Designing a minibinder for an IS110-like transposase domain

The site on this bacterial IS110-like transposase N-terminal domain poses a mixed chemical problem. Its helices display tyrosines and aliphatic side chains among lysines and arginines, so a binder must cover greasy surface while accommodating charges and hydroxyl groups. All structures and binding outcomes here are computed, not measured.

Target sequence: MGKGCEGNKDDTKDSKWIGDRFRLGLVKGSYIPCKKIRILREYTRYRYKLVSCRSSEKNRYQNALTVCNVALDSGVSDVFGKSSTSIIDYLLEQADNSINHEEIASKLLRSLKSKEDAVIESIEGYQMTDSQKYRMRLVRAHMDYITAVI

Starting binder, a three-helix design of 94 residues: SLSELLNKKLTKLFEKYFKTDDMTDKEFLKEIRDIINENMDKAINRGVKSLRKNGFTDEEIIEIAAKNFDKEHSEIFEEFMKELMEELEKEEAQ

The two are predicted to dock like this:
């Protein structure tokens, strides 16, 4: 057992839970048979493939934002969060790549209101073609699909 | 915390299968398939709604959802079911 700092609240705990349950079953003789261990391993492998697909789509999404001169991660910490998603939806809907500052402000949740100026600066130079909007909408829908499957 | 990583129905199913002798391997395979198929139906419906809201035509939605999204997941899922069936049959043959 390595000594680890608590750096992230749930990430390390979540990935460790299945392994710990297997170890507890074997040590305490709660009797997870070899077949049952193999079955859980197959499910874990299946889930990992889905998570990997979603991670690839998240990277594709972030790269697409960068190509469009959207640097939203400089104003908010979670590009996939609710406020960020609402702002990106707004940008995707603007045929002329315009920005209404009141609309942007209305999409910031309470904890992000103090960052309004930084958020507007992070998106003000954005340029999205119809082809780029199409691809971003597709990637987002694919991410949402994989999330629902998992 | 496990329930946040796994579907709640799958968590309950695995716990039941591992902790009791009341569920056969056939019932387990059927329950896994039923749960994942139900999730897939919900995911496809959500994806179709999102694509339609974003201006894709019905012809585009059919191709994207059925031929791209669903095909990818179906291949991953059927590989999982095949491996799972092989593990169950291997145990039974011995």
């Amino acid at each position: 057992m390595g000594k680890g700092c608590e750096g992230n609240k749930d990430d390390t705990k979540d990935s460790k839970w299945i392994g710990d349950r297997f170890r507890l079953g074997l040590v305490k003789g709660s009797y997870i048979p070899c077949k049952k261990i193999r079955i859980l391993r197959e499910y874990t492998r299946y889930r990992y493939k889905l998570v990997s697909c979603r991670s690839s789509e998240k990277n594709r999404y972030q790269n697409a934002l960068t190509v469009c001169n959207v640097a939203l991660d400089s104003g908010v910490s979670d590009v996939f969060g609710k406020s960020s998603t609402s702002i990106i939806d707004y940008l995707l809907e603007q045929a002329d790549n315009s920005i209404n500052h009141e609309e942007i402000a209305s999409k910031l949740l309470r904890s992000l209101k103090s960052k309004e100026d930084a958020v507007i600066e992070s998106i003000e130079g954005y340029q999205m073609t119809d082809s780029q909007k199409y691809r971003m909408r597709l990637v987002r829908a694919h991410m949402d699909y994989i999330t629902a499957v998992i | 915390s496990l329930s946040e990583l796994l579907n709640k129905k799958l968590t309950k199913l695995f716990e039941k299968y591992f902790k009791t002798d009341d569920m056969t391997d056939k019932e387990f395979l059927k329950e896994i398939r039923d749960i994942i198929n139900e999730n897939m139906d919900k995911a496809i419906n959500r994806g179709v709604k999102s694509l339609r809201k974003n201006g894709f035509t019905d012809e585009e939605i059919i191709e994207i959802a059925a031929k791209n999204f669903d095909k990818e997941h179906s291949e991953i899922f059927e590989e999982f079911m095949k491996e799972l069936m092989e593990e169950l049959e291997k145990e039974e043959a011995q």

Each trial makes one mutation in the binder and is compared with the running best, initially the starting design.

Q: Would the Leu88Ile variant outcompete the running best for the target?

A: No, it is predicted to lose. Leu88, on the binder's third helix, rests against the target's Lys35 and Ile39, whereas isoleucine only grazes Ile39. Branching nearer the backbone probably shortens its reach. Elsewhere, contacts shuffle, and binder Phe18 loses a backbone hydrogen bond with target Lys36.

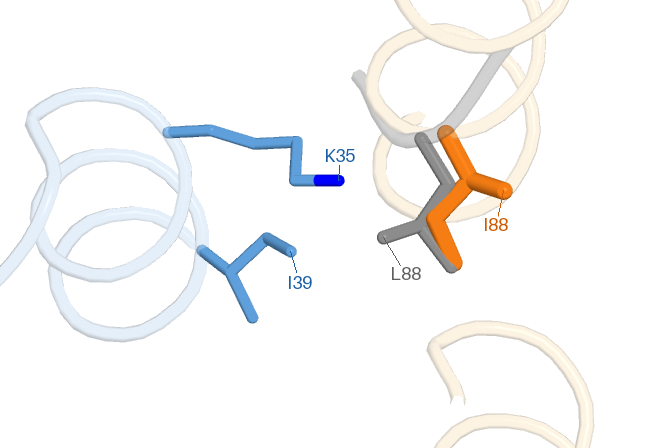
Leu88Ile beside target Lys35 and Ile39, with the old side chain gray, the new one orange and target residues blue. Throughout, dashed lines are the polar contacts of just the one model drawn; only those that persist from model to model count as bonds in the text.

Q: What does Phe18Tyr do to affinity for the target?

A: It sharply lowers predicted affinity. Phe18, on the first helix, lies against the target's Lys36 and Leu40. The variant has no reliable modelled placement, so its contacts are unknown, but the added hydroxyl may be too bulky or polar for this spot.

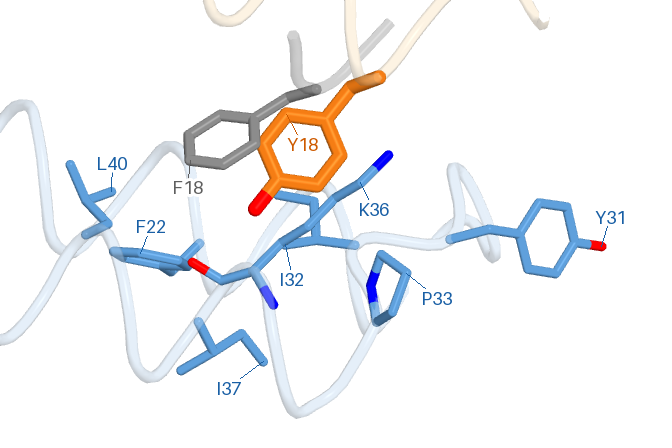
Phe18Tyr overlaid on the earlier pose, with target residues including Ile32, Lys36 and Leu40.

Q: Does Phe80Leu weaken or strengthen the binder's grip?

A: It greatly weakens the predicted grip, leaving the pose uncertain. Phe80, on the third helix, spans the target's Glu42, Tyr43 and Tyr46. Leucine is also hydrophobic, but probably cannot replace a broad ring between two tyrosines.

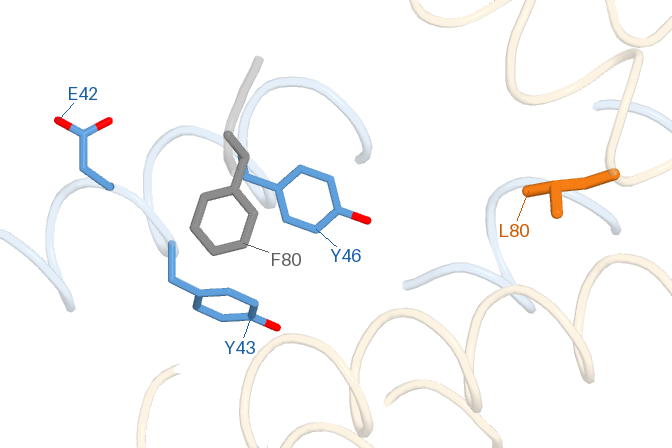
Phe80Leu overlaid on the earlier pose, with target Glu42, Tyr43 and Tyr46.

Q: How does Asn7Met change affinity?

A: It probably lowers it a great deal, and no dependable pose is predicted. Asn7, on the first helix, makes no consistent target contact in this design, so the contacts do not explain the loss.

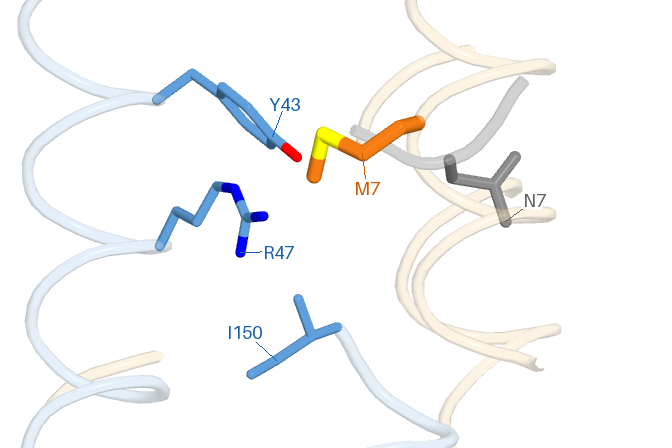
Asn7Met overlaid on the earlier pose, with target Tyr43, Arg47 and Ile150.

Q: If Leu84Val were the only difference from the running best, would binding remain the same?

A: No, predicted binding falls steeply, with no trustworthy pose. Leu84, on the third helix, covers the target's Ile39. Valine is shorter and less suited to helices, and either property could loosen this hydrophobic contact.

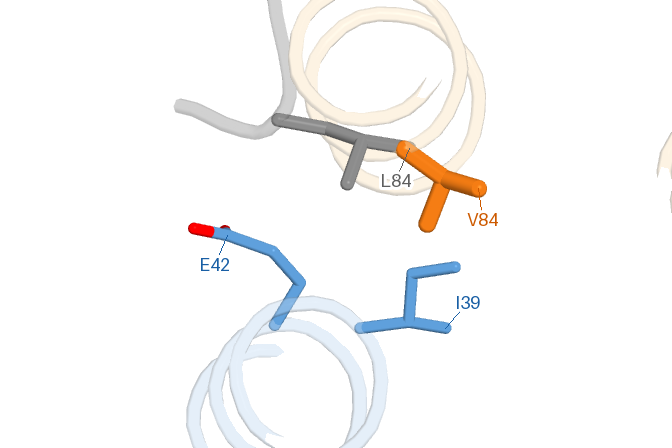
Leu84Val with target Ile39 and Glu42.

Q: Would the Glu79Arg variant outcompete the running best?

A: No, it is expected to lose badly, and its placement is unresolved. Glu79, on the third helix, forms a salt bridge with the target's Lys49. Reversing the charge presumably turns attraction into repulsion.

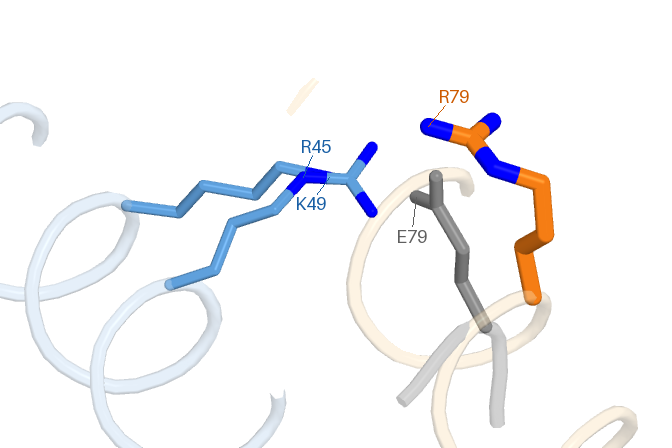
Glu79Arg overlaid on the earlier pose, with target Arg45 and Lys49.

Q: What does Ile76Met do to affinity?

A: It raises predicted affinity. Ile76, on the third helix, touches the target's Tyr46, Lys49 and Leu50. Methionine keeps all three and adds Cys53, so a longer, flexible side chain seems to fill this patch better.

The pose also shifts, which may contribute. Binder Leu2 and Leu6 meet target Ala148 and Val149, respectively, and binder Asn39 hydrogen-bonds to the Ala148 backbone, while the binder's Ile36, Ala43 and Phe69 each lose a contact. Ile76Met is carried forward in the running best.

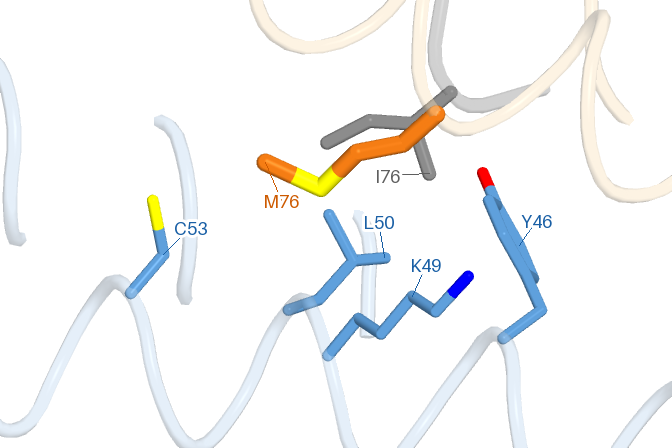
Ile76Met with target Tyr46, Lys49, Leu50 and Cys53.

Q: Does His73Tyr weaken or strengthen the grip?

A: It weakens the modelled grip severely, and no convincing pose emerges. His73, on the third helix, hydrogen-bonds to the target's Tyr46 and Tyr145 while nestling against Leu50 and Val149. Tyrosine's larger ring and distant hydroxyl probably cannot reproduce that geometry.

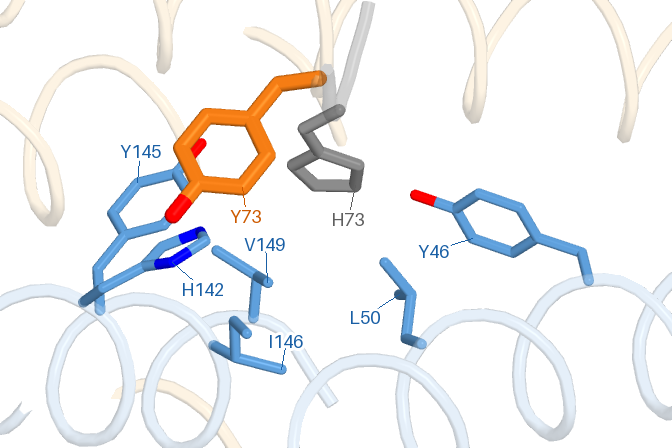
His73Tyr overlaid on the earlier pose, with target residues including Tyr46, Leu50 and Tyr145.

Q: How does Phe69Ala change affinity?

A: It probably lowers it drastically, with the predicted pose left in doubt. Phe69, on the third helix, covers the target's Ala141, His142 and Tyr145. A lone methyl group likely leaves a hollow there.

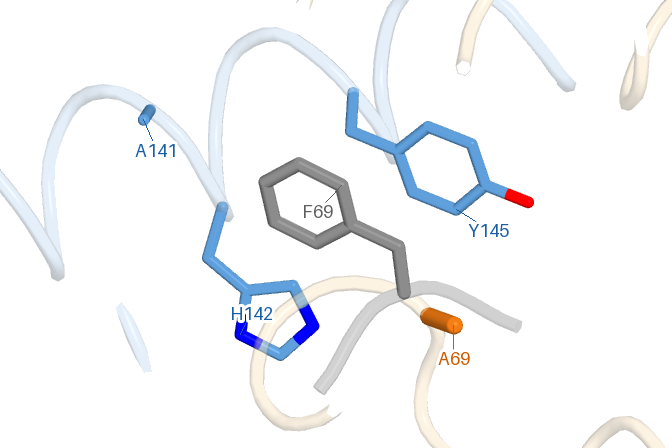
Phe69Ala overlaid on the earlier pose, with target Ala141, His142 and Tyr145.

Q: With His73Phe as the only difference, would binding remain the same?

A: No, computed binding drops sharply, without a reliable pose. Phenylalanine keeps an aromatic ring but lacks the nitrogens that let histidine bond to the target's Tyr46 and Tyr145. Together with the tyrosine result, this suggests that aromatic character alone is insufficient.

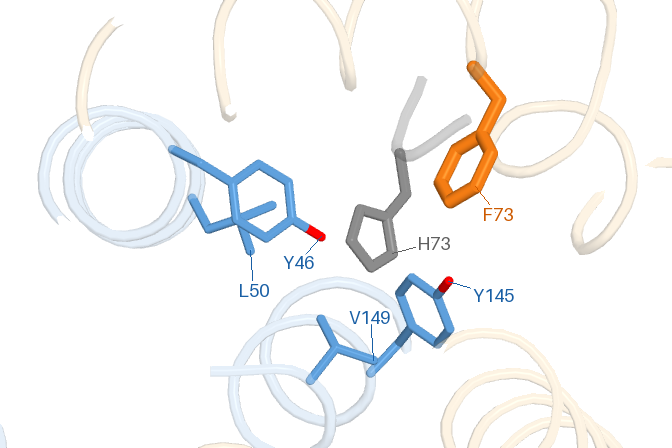
His73Phe overlaid on the earlier pose, with target Tyr46, Leu50, Tyr145 and Val149.

Q: Would the Ser3Ile variant outcompete the running best?

A: No, it is predicted to trail far behind, and cannot be placed with confidence. Ser3, near the start of the first helix, only brushes the target's Thr147, Ala148 and Ile150. A larger side chain may crowd this end of the target.

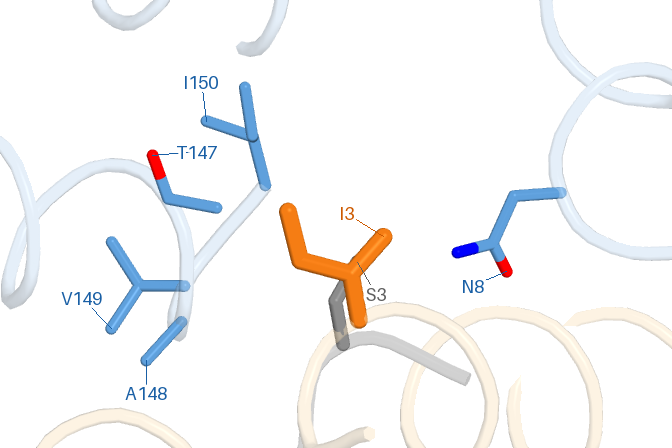
Ser3Ile overlaid on the earlier pose, with target residues including Thr147, Ala148 and Ile150.

Q: What does Asn7Arg do to affinity?

A: It lowers predicted affinity greatly, leaving no settled pose. Binder Asn7 now lightly touches the target's Tyr43 and Ile150. Since methionine also fares poorly, long side chains may be unsuitable here, though such faint contacts offer little evidence.

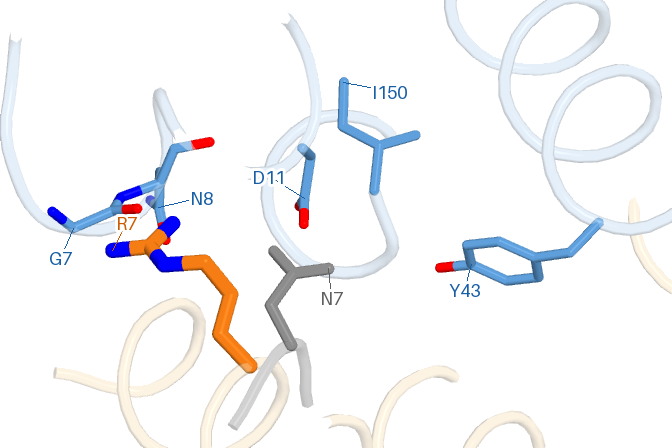
Asn7Arg overlaid on the earlier pose, with target residues including Tyr43 and Ile150.

Q: Does Ser3Asn weaken or strengthen the grip?

A: It weakens the predicted grip considerably. Where serine skims the target's Thr147, Ala148 and Ile150, asparagine skims Arg47 and Ile150. The pose moves, separating binder Leu2, Leu6 and Phe18 from target Ala148, Val149 and Ile39, respectively. Both polar and nonpolar replacements do badly, which points to size.

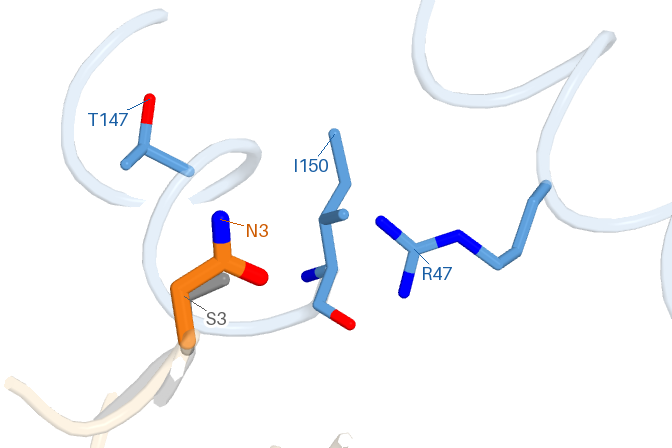
Ser3Asn with the old binder overlaid on the new pose, beside target Arg47, Thr147 and Ile150.

Q: How does Phe18Ile change affinity?

A: It probably raises it. In the model, isoleucine keeps the contacts with target Lys36 and Leu40 and trades Ile39 for Ile32. The backbone hydrogen bond with Lys36 passes from binder position 18 to neighboring Tyr17. Given the result with Phe18Tyr, this corner appears to prefer a compact hydrophobic group. The running best now carries Phe18Ile alongside Ile76Met.

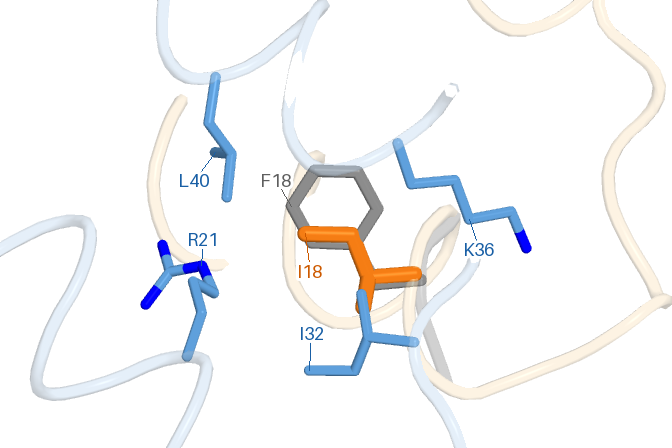
Phe18Ile with the old binder overlaid on the new pose, beside target Arg21, Ile32, Lys36 and Leu40.

Q: If His73Tyr were the only difference from this new running best, would binding remain the same?

A: No, predicted binding decreases greatly. This time a pose is available: tyrosine keeps the target's Leu50 and Tyr145, reaches Cys53 and Ile146, and hydrogen-bonds to His142. However, it gives up Tyr46, Val149 and both of histidine's hydrogen bonds, which the new contacts apparently cannot replace. Elsewhere, a hydrogen bond to the target's Ile150 backbone moves from binder Asn7 to Ser3, and binder Asn39 leaves Val149.

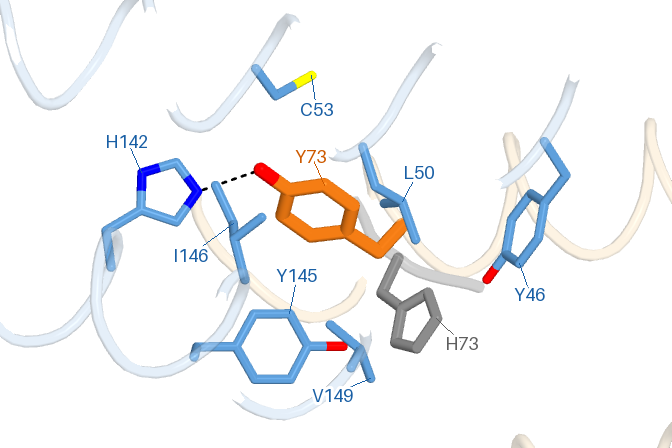
His73Tyr with target residues including Tyr46, Cys53, His142 and Tyr145.

Q: Would the Leu88Ser variant outcompete the running best?

A: No, it is expected to lose by a wide margin, with no credible pose. Small, polar serine probably cannot cover the target's Ile39 and the hydrocarbon stem of Lys35. As with isoleucine, leucine's reach seems to be missed.

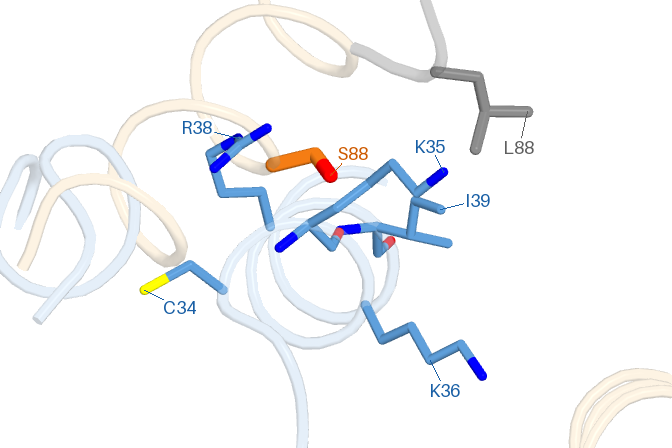
Leu88Ser overlaid on the earlier pose, with target residues including Lys35 and Ile39.

Q: What does Asn39Tyr do to affinity?

A: It lowers computed affinity sharply and leaves the placement doubtful. Asn39, on the second helix, touches the target's Val149 and hydrogen-bonds to the Ala148 backbone. A bulky ring probably cannot make that close polar contact.

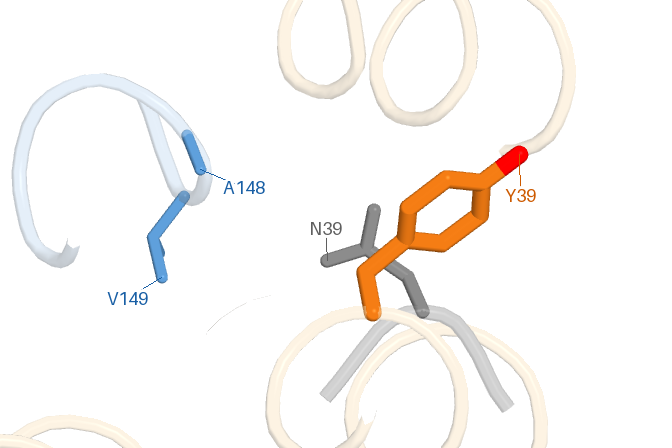
Asn39Tyr with target Ala148 and Val149.

Q: Does Asn54Arg weaken or strengthen the grip?

A: It greatly weakens the predicted grip, and the pose becomes unreliable. Asn54, on the second helix, makes only glancing contact with the target's Arg137. Bringing a second positive charge there could cause repulsion.

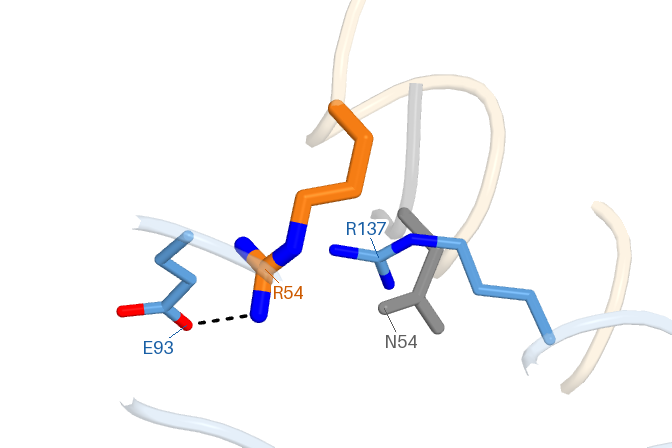
Asn54Arg with target Glu93 and Arg137.

The best design overall combines Ile76Met and Phe18Ile. It has a confidently modelled interface and is predicted to bind far better than the start.

Final sequence: SLSELLNKKLTKLFEKYIKTDDMTDKEFLKEIRDIINENMDKAINRGVKSLRKNGFTDEEIIEIAAKNFDKEHSEMFEEFMKELMEELEKEEAQ

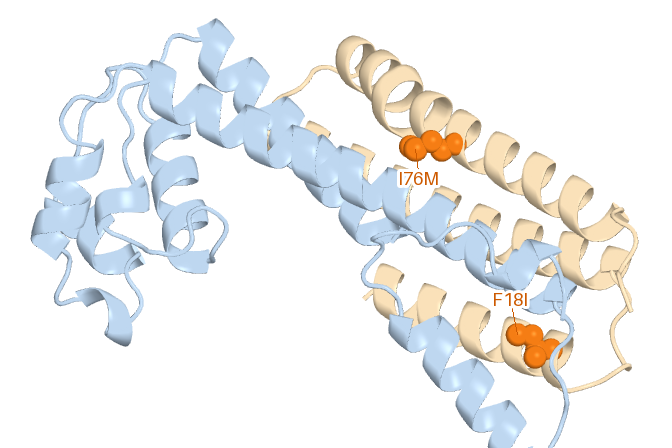
The final complex, with the target pale blue, the binder pale orange and side chains that differ from the start as orange spheres.

For this target, the predictions favor an interface carried largely by the binder's third helix. They favor phenylalanine at 69 and 80 against the target's tyrosines, histidine at 73 to bond with target Tyr46 and Tyr145, and methionine at 76 to reach target Cys53. Leucines at 84 and 88 suit the target's Ile39, and glutamate at 79 complements its Lys49. On the other helices, they favor compact, hydrophobic isoleucine at 18, serine at 3, and asparagines at 7 and 39, which bond to the target's backbone in the final model.

The predictions argue against shrinking the hydrophobic side chains at 69, 80, 84 and 88, enlarging those at 3, 7, 39 and 73, adding a hydroxyl to a ring at 18, or placing arginine opposite the target's Lys49 or Arg137.